Biochemist: The target is a lipoyl-binding domain-containing protein from Alteromonas mediterranea: MLPEKPKPHPEPIIYETIKYPKSSKTGFFKASVVIGEKVSTGQEIGTVTDYLGNLVETLKSPVDGTVMMVNQMPAIKDDQSVMAIGVEKSE

The starting minibinder is: SSAEARLSGLRLEISPDADRKTAFGLISPFLKQLMQASEGEIEKIIEEMRKELKKQNVKVELN

Structure prediction before any mutation:
């Protein structure tokens, strides 16, 4: 008779805060990371281009975290958040 | 914007029982709503977010 034993329960994942990187330029945002992806401080997370396709800004993560939202609008204005990055609790 | 200041303290706890794809599928559009919301709408959206995410074993707190 096989013993019934409880499975080990994995630990919850806690995001203590959320950061919202913002564009400083108006243009078209293209993310280089996806929802659920872990990112590191300074990692490129996307770019902003103007109407002619010229690069006007490279956006980098301000934190180590997990991508929780990517703004998928075709165009963004300056001071608009492009992403939400959840800061995972250590351990 | 004031929404961003309020939402920097948003805390999410994803239970190990939660389906991560389903949880992120709900978290993402709520966060988008919150970033586009007027100040008067924020608390209503947080309340709805908390209710919907609880169904998916995700706790939502605003610190």
């Amino acid at each position: 008779m096989l013993p019934e034993k409880p499975k080990p329960h994995p630990e919850p994942i806690i995001y203590e805060t959320i950061k919202y990187p913002k564009s400083s330029k108006t243009g078209f945002f293209k993310a280089s990371v996806v929802i659920g992806e872990k990112v590191s401080t300074g990692q490129e997370i996307g770019t902003v281009t103007d109407y002619l396709g010229n690069l006007v800004e490279t956006l980098k993560s301000p934190v180590d975290g997990t991508v929780m939202m990517v703004n998928q609008m075709p165009a963004i204005k300056d001071d608009q958040s492009v992403m939400a990055i959840g800061v995972e609790k250590s351990e | 914007s004031s929404a961003e200041a309020r939402l920097s303290g948003l805390r999410l706890e994803i239970s190990p029982d939660a389906d991560r794809k389903t949880a992120f599928g709900l978290i993402s559009p709520f966060l988008k709503q919150l970033m586009q919301a007027s100040e008067g709408e924020i608390e209503k959206i947080i309340e709805e977010m908390r209710k919907e995410l609880k169904k998916q074993n995700v706790k939502v707190e605003l610190n």

How does it sit?

Structural biologist: Every structure and binding effect here is computed, not measured. The binder's first strand pairs with a target strand, L12 and I14 making backbone hydrogen bonds to target Y15 and I13. Its second helix lays F24, I27, L31 and M35 over a largely hydrophobic patch around target M68 and M69. Its first helix reaches target I18, Y20 and K22.

Biochemist: The first step is L10→S with I14→L. Should I worry about binding?

Structural biologist: No, predicted binding is about the same. S10 gives up packing on target I18, while L14 keeps the backbone bond and adds packing on target I13. The pose shifts and the first helix finds new backbone bonds, which may compensate. Neither substitution is kept.

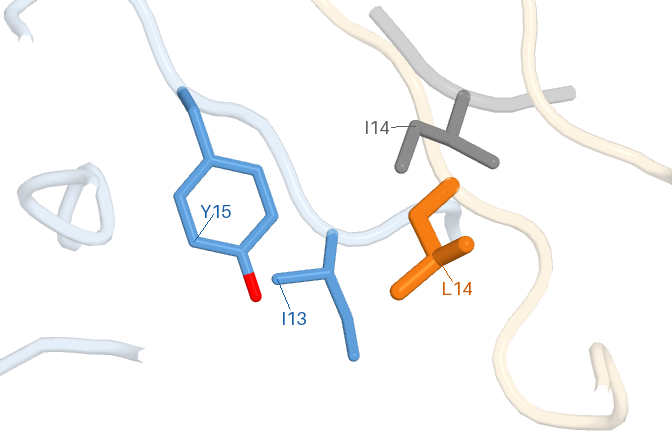
Binder I14→L beside target I13 and Y15, with the old side chain gray, the new one orange and target residues blue. Each close-up shows one of several predicted models, with close polar atoms joined by dashes; some don't hold up in repeat predictions, and the text doesn't count them.

Biochemist: What do P16→V and S28→F do to affinity?

Structural biologist: Predicted affinity drops sharply, and no reliable pose emerges. Loop residue P16 lay against target P10, E11 and P12, and S28 against target M69. Losing proline's rigidity or crowding the helix face with phenylalanine could each be responsible.

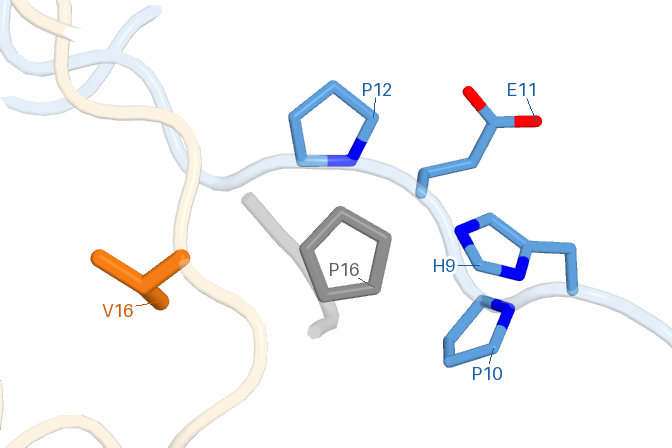
Binder P16→V, overlaid on the earlier pose, near target H9, P10, E11 and P12.

Biochemist: How would E4→I, R11→Y and L12→I fare?

Structural biologist: Likely better, and they become the running best. Position 4 trades a salt bridge with target K22 and a hydrogen bond to target S81 for packing on target Y20. Y11 covers target I14 and E16, as arginine did. I12 keeps its hold on target Y15 but loses M68. Tyrosine and isoleucine both suit strands, which may help, though no substitution can be singled out.

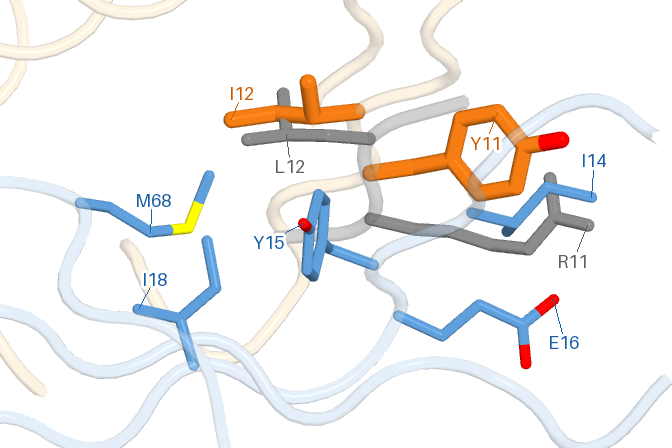
Binder L12→I and R11→Y with target I14, Y15, E16, I18 and M68.

Biochemist: Is there a risk in Y11→R with L62→E?

Structural biologist: Yes, binding is predicted to worsen. R11 touches the same target residues, and position 62, in the second strand, has no stable contact either way. I12 loses packing on target Y15, and L31 swaps target M68 for I18, but the cause is unclear.

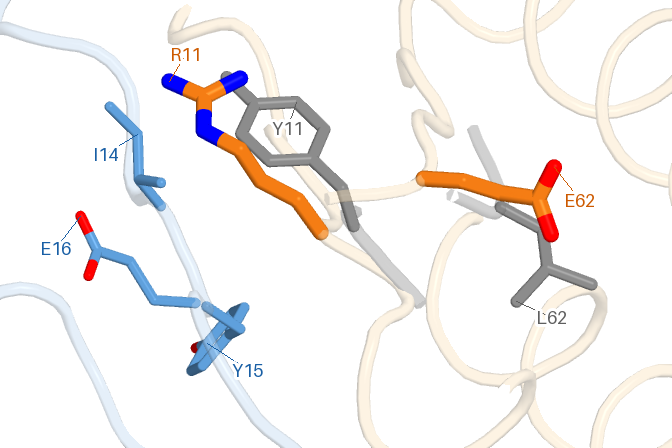
Binder Y11→R and L62→E, with target I14, Y15 and E16.

Biochemist: Evaluate E13→V with L34→A.

Structural biologist: There is no discernible effect on predicted affinity, so neither is kept. V13 still touches target I14 but no longer P12, and helix position 34 stays off the interface. The glutamate seems dispensable.

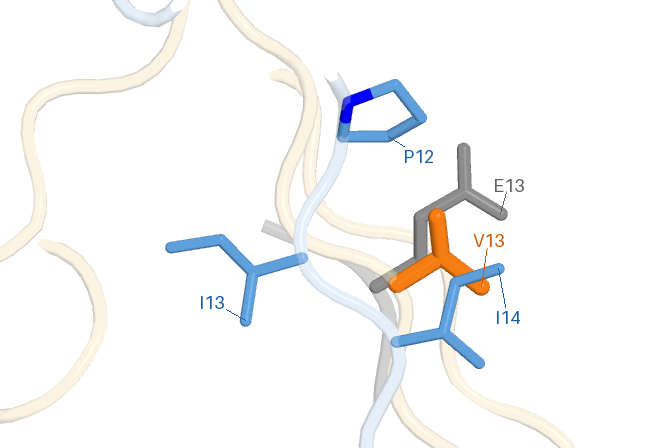
Binder E13→V beside target P12, I13 and I14.

Biochemist: And if the binder carried E13→L and K32→D?

Structural biologist: Likely far worse than the running best. L13 touches target I14 just as valine did, and D32 still meets target M69, so contacts don't explain it. Aspartate is a poor helix former and reverses the charge, which makes it a suspect, but leucine isn't cleared.

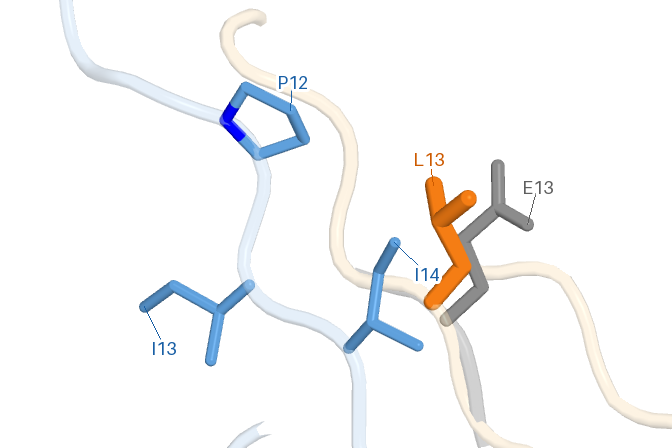
Binder E13→L beside target P12, I13 and I14.

Biochemist: Could I12→K with F24→Y harm binding?

Structural biologist: Yes, severely, in the prediction. The binder docks differently. K12 loses both the backbone bond and the packing with target Y15, while Y24 leaves target I35, G36 and T66 and picks up I18. A charge at position 12 plausibly disrupts the hydrophobic seam beside the paired strands.

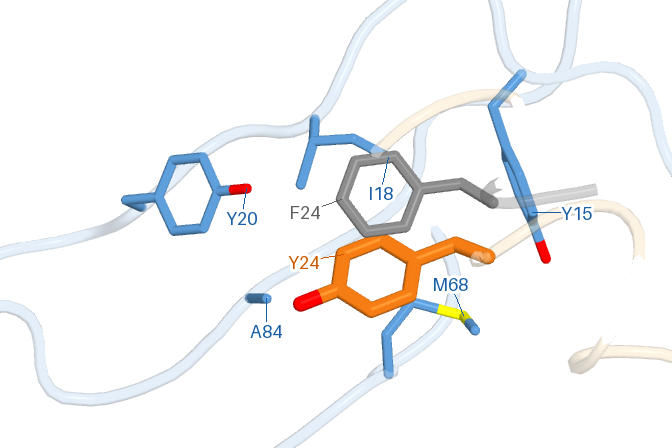
Binder F24→Y, with the old binder overlaid on the new pose, near target Y15, I18, Y20, M68 and A84.

Biochemist: What is the effect of D17→N and L31→M?

Structural biologist: Predicted affinity holds level, and the running best stands. Loop position 17 makes no lasting contact. M31 keeps target M69 and exchanges M68 for I18 and Y20, so this patch appears to accept either hydrophobic side chain.

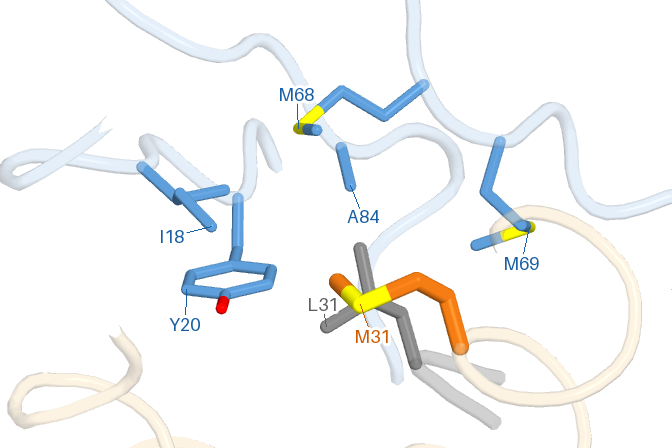
Binder L31→M among target I18, Y20, M68, M69 and A84.

Biochemist: How would I12→Q with R20→L compare?

Structural biologist: Likely far worse, with another change of pose. Q12 loses its hold on target Y15, and L20, in the second helix, leaves target I13 and only grazes target Y20. Two polar replacements for I12 have now accompanied a displaced binder, suggesting that the position needs a hydrophobe.

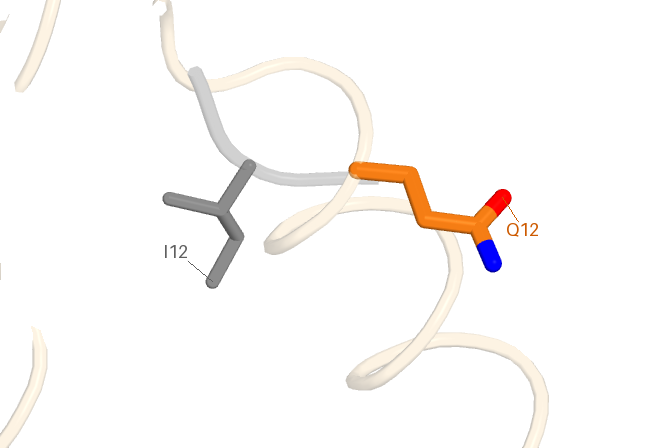
Binder I12→Q, with the old binder overlaid on the new pose and no target residue near enough to draw.

Biochemist: Should A3→K with E13→V concern me?

Structural biologist: No, it should enhance binding, and both join the running best. K3 has no stable target contact, and V13 again touches only target I14. Nearby, L7 and S8 gain hydrogen bonds to target Y20 and I18, while M35 loses some packing. E13→V was neutral alongside L34→A, so K3 may help indirectly, but it isn't isolated.

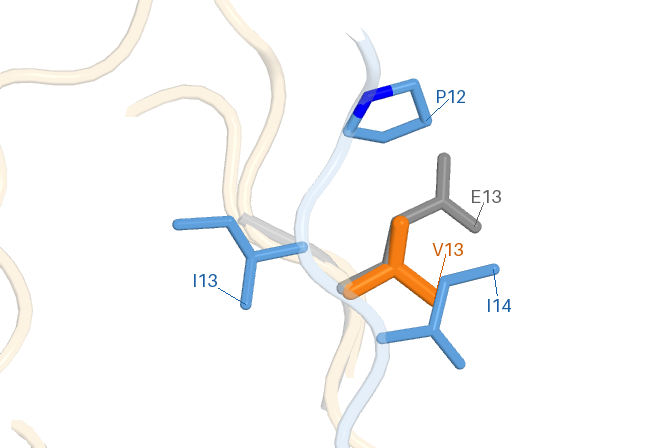
Binder E13→V with target P12, I13 and I14.

Biochemist: Assess A5→D, F24→Y and L62→E.

Structural biologist: Predicted affinity is essentially unchanged, and none is kept. D5 and E62 lie off the interface. Y24 keeps phenylalanine's contacts and adds a hydrogen bond to target Y15, while I4 and I12 lose some packing. Tyrosine evidently fits, which points to I12→K as the likelier cause of that earlier displacement.

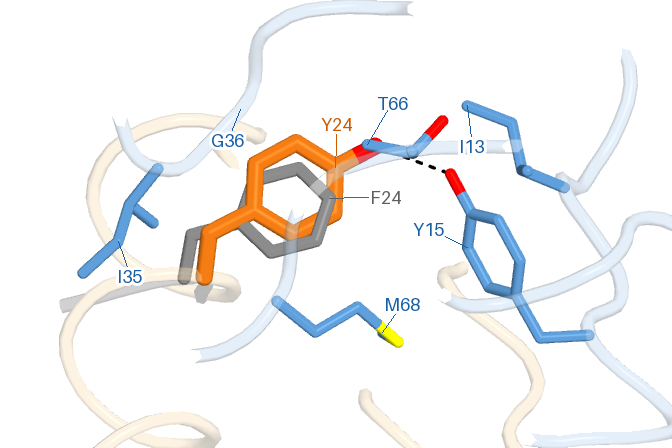
Binder F24→Y among target I13, Y15, I35, G36, T66 and M68.

Biochemist: Where would Y11→R, F24→Y and G40→S stand?

Structural biologist: Likely on par with the running best. R11 replaces packing on target I14 and E16 with a salt bridge to E16, and Y24 again bonds to target Y15. S40, in the third helix, makes no lasting contact. The new polar bonds may only repay the cost of shedding water.

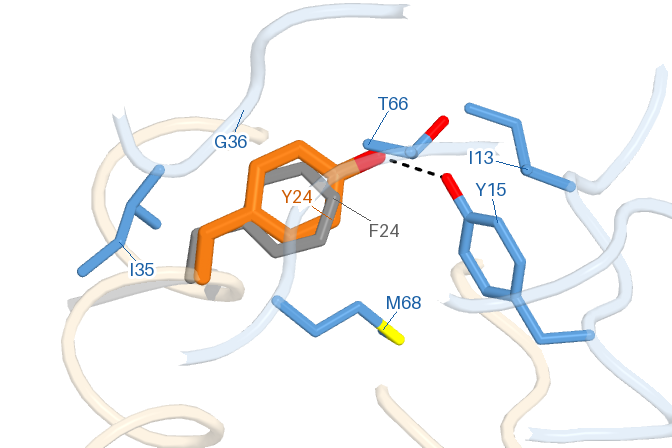
Binder F24→Y near target I13, Y15, I35, G36, T66 and M68.

Biochemist: Might S8→I, I12→F and I14→E be a problem?

Structural biologist: Yes, binding is predicted to worsen greatly, with no dependable pose. Isoleucine cannot supply S8's side-chain hydrogen bond to the backbone of target I18. Phenylalanine may crowd the space by target Y15 and M68, and E14 puts a charge where isoleucine packed on target Y15. Any of these could contribute.

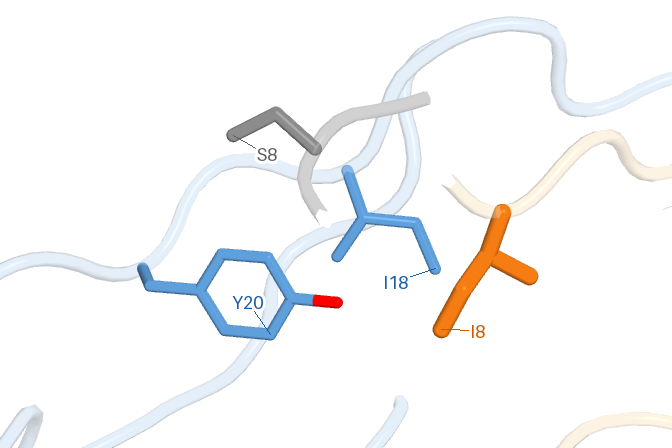
Binder S8→I, overlaid on the earlier pose, beside target I18 and Y20.

Biochemist: What about the effect of just Y11→R and F24→Y?

Structural biologist: Nothing discernible in predicted affinity, so the running best stays. The salt bridge to target E16 and the hydrogen bond to target Y15 both recur, while I12 loses target M68. Y11→R and L62→E have now each appeared in neutral steps, so their earlier loss may depend on their combination or background.

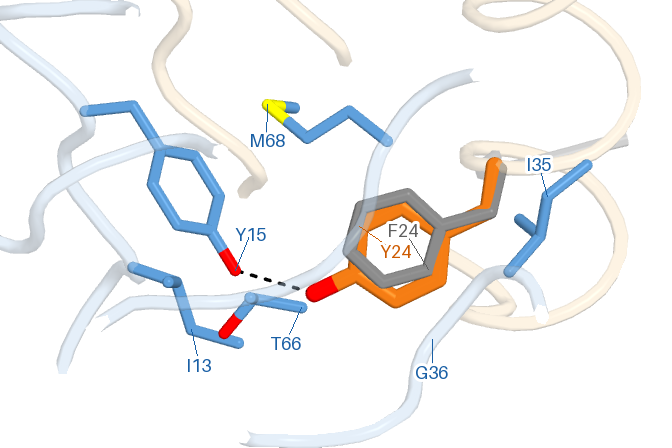
Binder F24→Y with target I13, Y15, I35, G36, T66 and M68.

Biochemist: Suppose the binder carried P16→Y and R20→Y?

Structural biologist: It would likely do far worse, and no convincing pose is found. P16 rested on target P10 through P12, and R20 on target I13. Two large rings may not fit there. Both steps replacing P16 have lost the pose, hinting that proline shapes this loop, though it never changed alone.

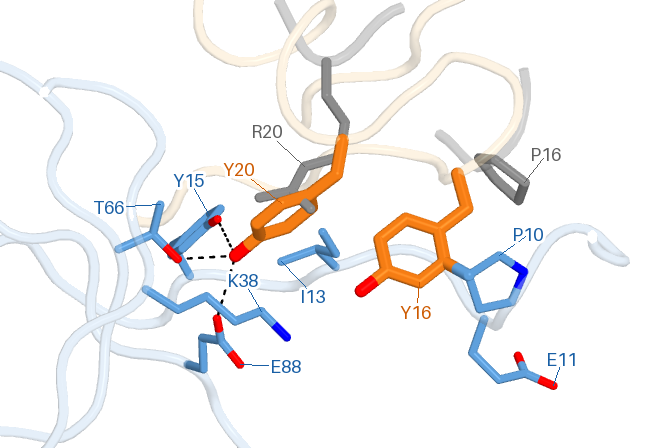
Binder P16→Y and R20→Y near target P10, E11, I13, Y15, K38, T66 and E88.

Biochemist: Should I worry about L10→D, F24→L and S28→T?

Structural biologist: Yes, predicted binding falls steeply, again without a trustworthy pose. D10 brings a charge to where leucine met target I18. L24 lacks the ring that spanned target Y15, I35, G36, T66 and M68. T28 adds a branched side chain, less suited to a helix, where serine only brushed the target. Their effects can't be separated.

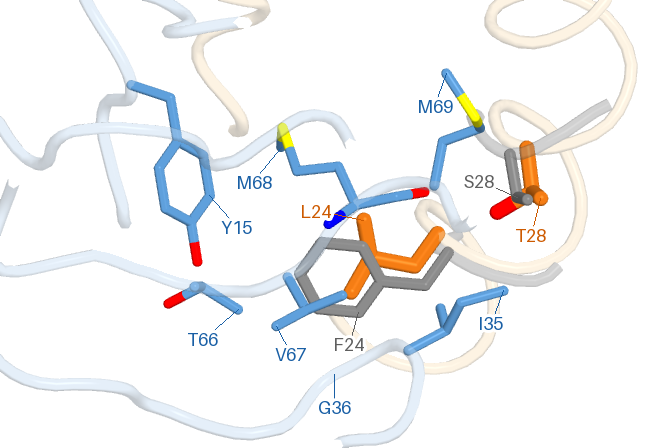
Binder F24→L and S28→T, overlaid on the earlier pose, near target Y15, I35, G36, T66, M68 and M69.

Biochemist: Evaluate R20→L with K32→T.

Structural biologist: Predicted affinity increases, and both are kept. L20 packs on target I13 as arginine did, perhaps a better match for that hydrophobic side chain, while T32 scarcely reaches target M69. The credit can't be divided, but tolerance of L20 here further implicates I12→Q in the earlier displacement.

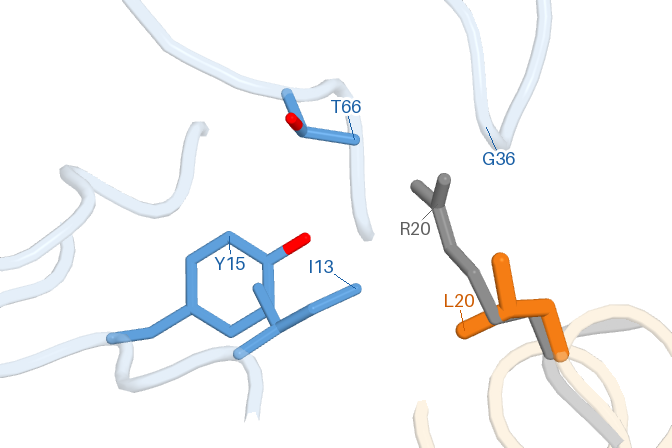
Binder R20→L near target I13, Y15, G36 and T66.

Biochemist: Which design is best overall?

Structural biologist: That last one, carrying A3→K, E4→I, R11→Y, L12→I, E13→V, R20→L and K32→T. It is predicted to bind far better than the start, with a confidently modelled interface.

Its sequence is: SSKIARLSGLYIVISPDADLKTAFGLISPFLTQLMQASEGEIEKIIEEMRKELKKQNVKVELN

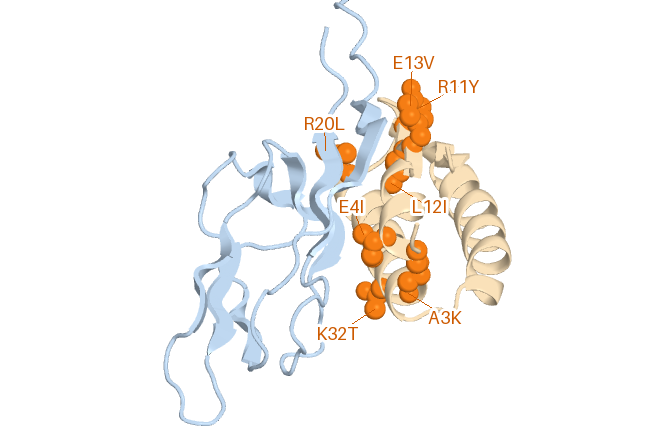
The final complex, with the target pale blue, the binder pale orange and side chains that differ from the start as orange spheres.

Biochemist: So what does this target want from a binder?

Structural biologist: The predictions favor a strand paired with target I13 and Y15, with aliphatic side chains at binder positions 12 and 14, followed by proline at 16. On the second helix, they favor phenylalanine or tyrosine at 24, leucine or methionine at 31 over target M69, and probably leucine at 20 against target I13. On the first, the best design has I4 and L7 against target Y20, and S8 bonded to the backbone of target I18. Position 11 can take tyrosine or arginine, and 13 accepts valine.

The clearest thing to avoid is a polar or charged residue at 12. Replacing P16, enlarging 28, losing the ring at 24 and putting acids at 10, 14 or 32 also look risky, although each came with other substitutions. Extra polar bonds from 11 and 24 bring no predicted gain.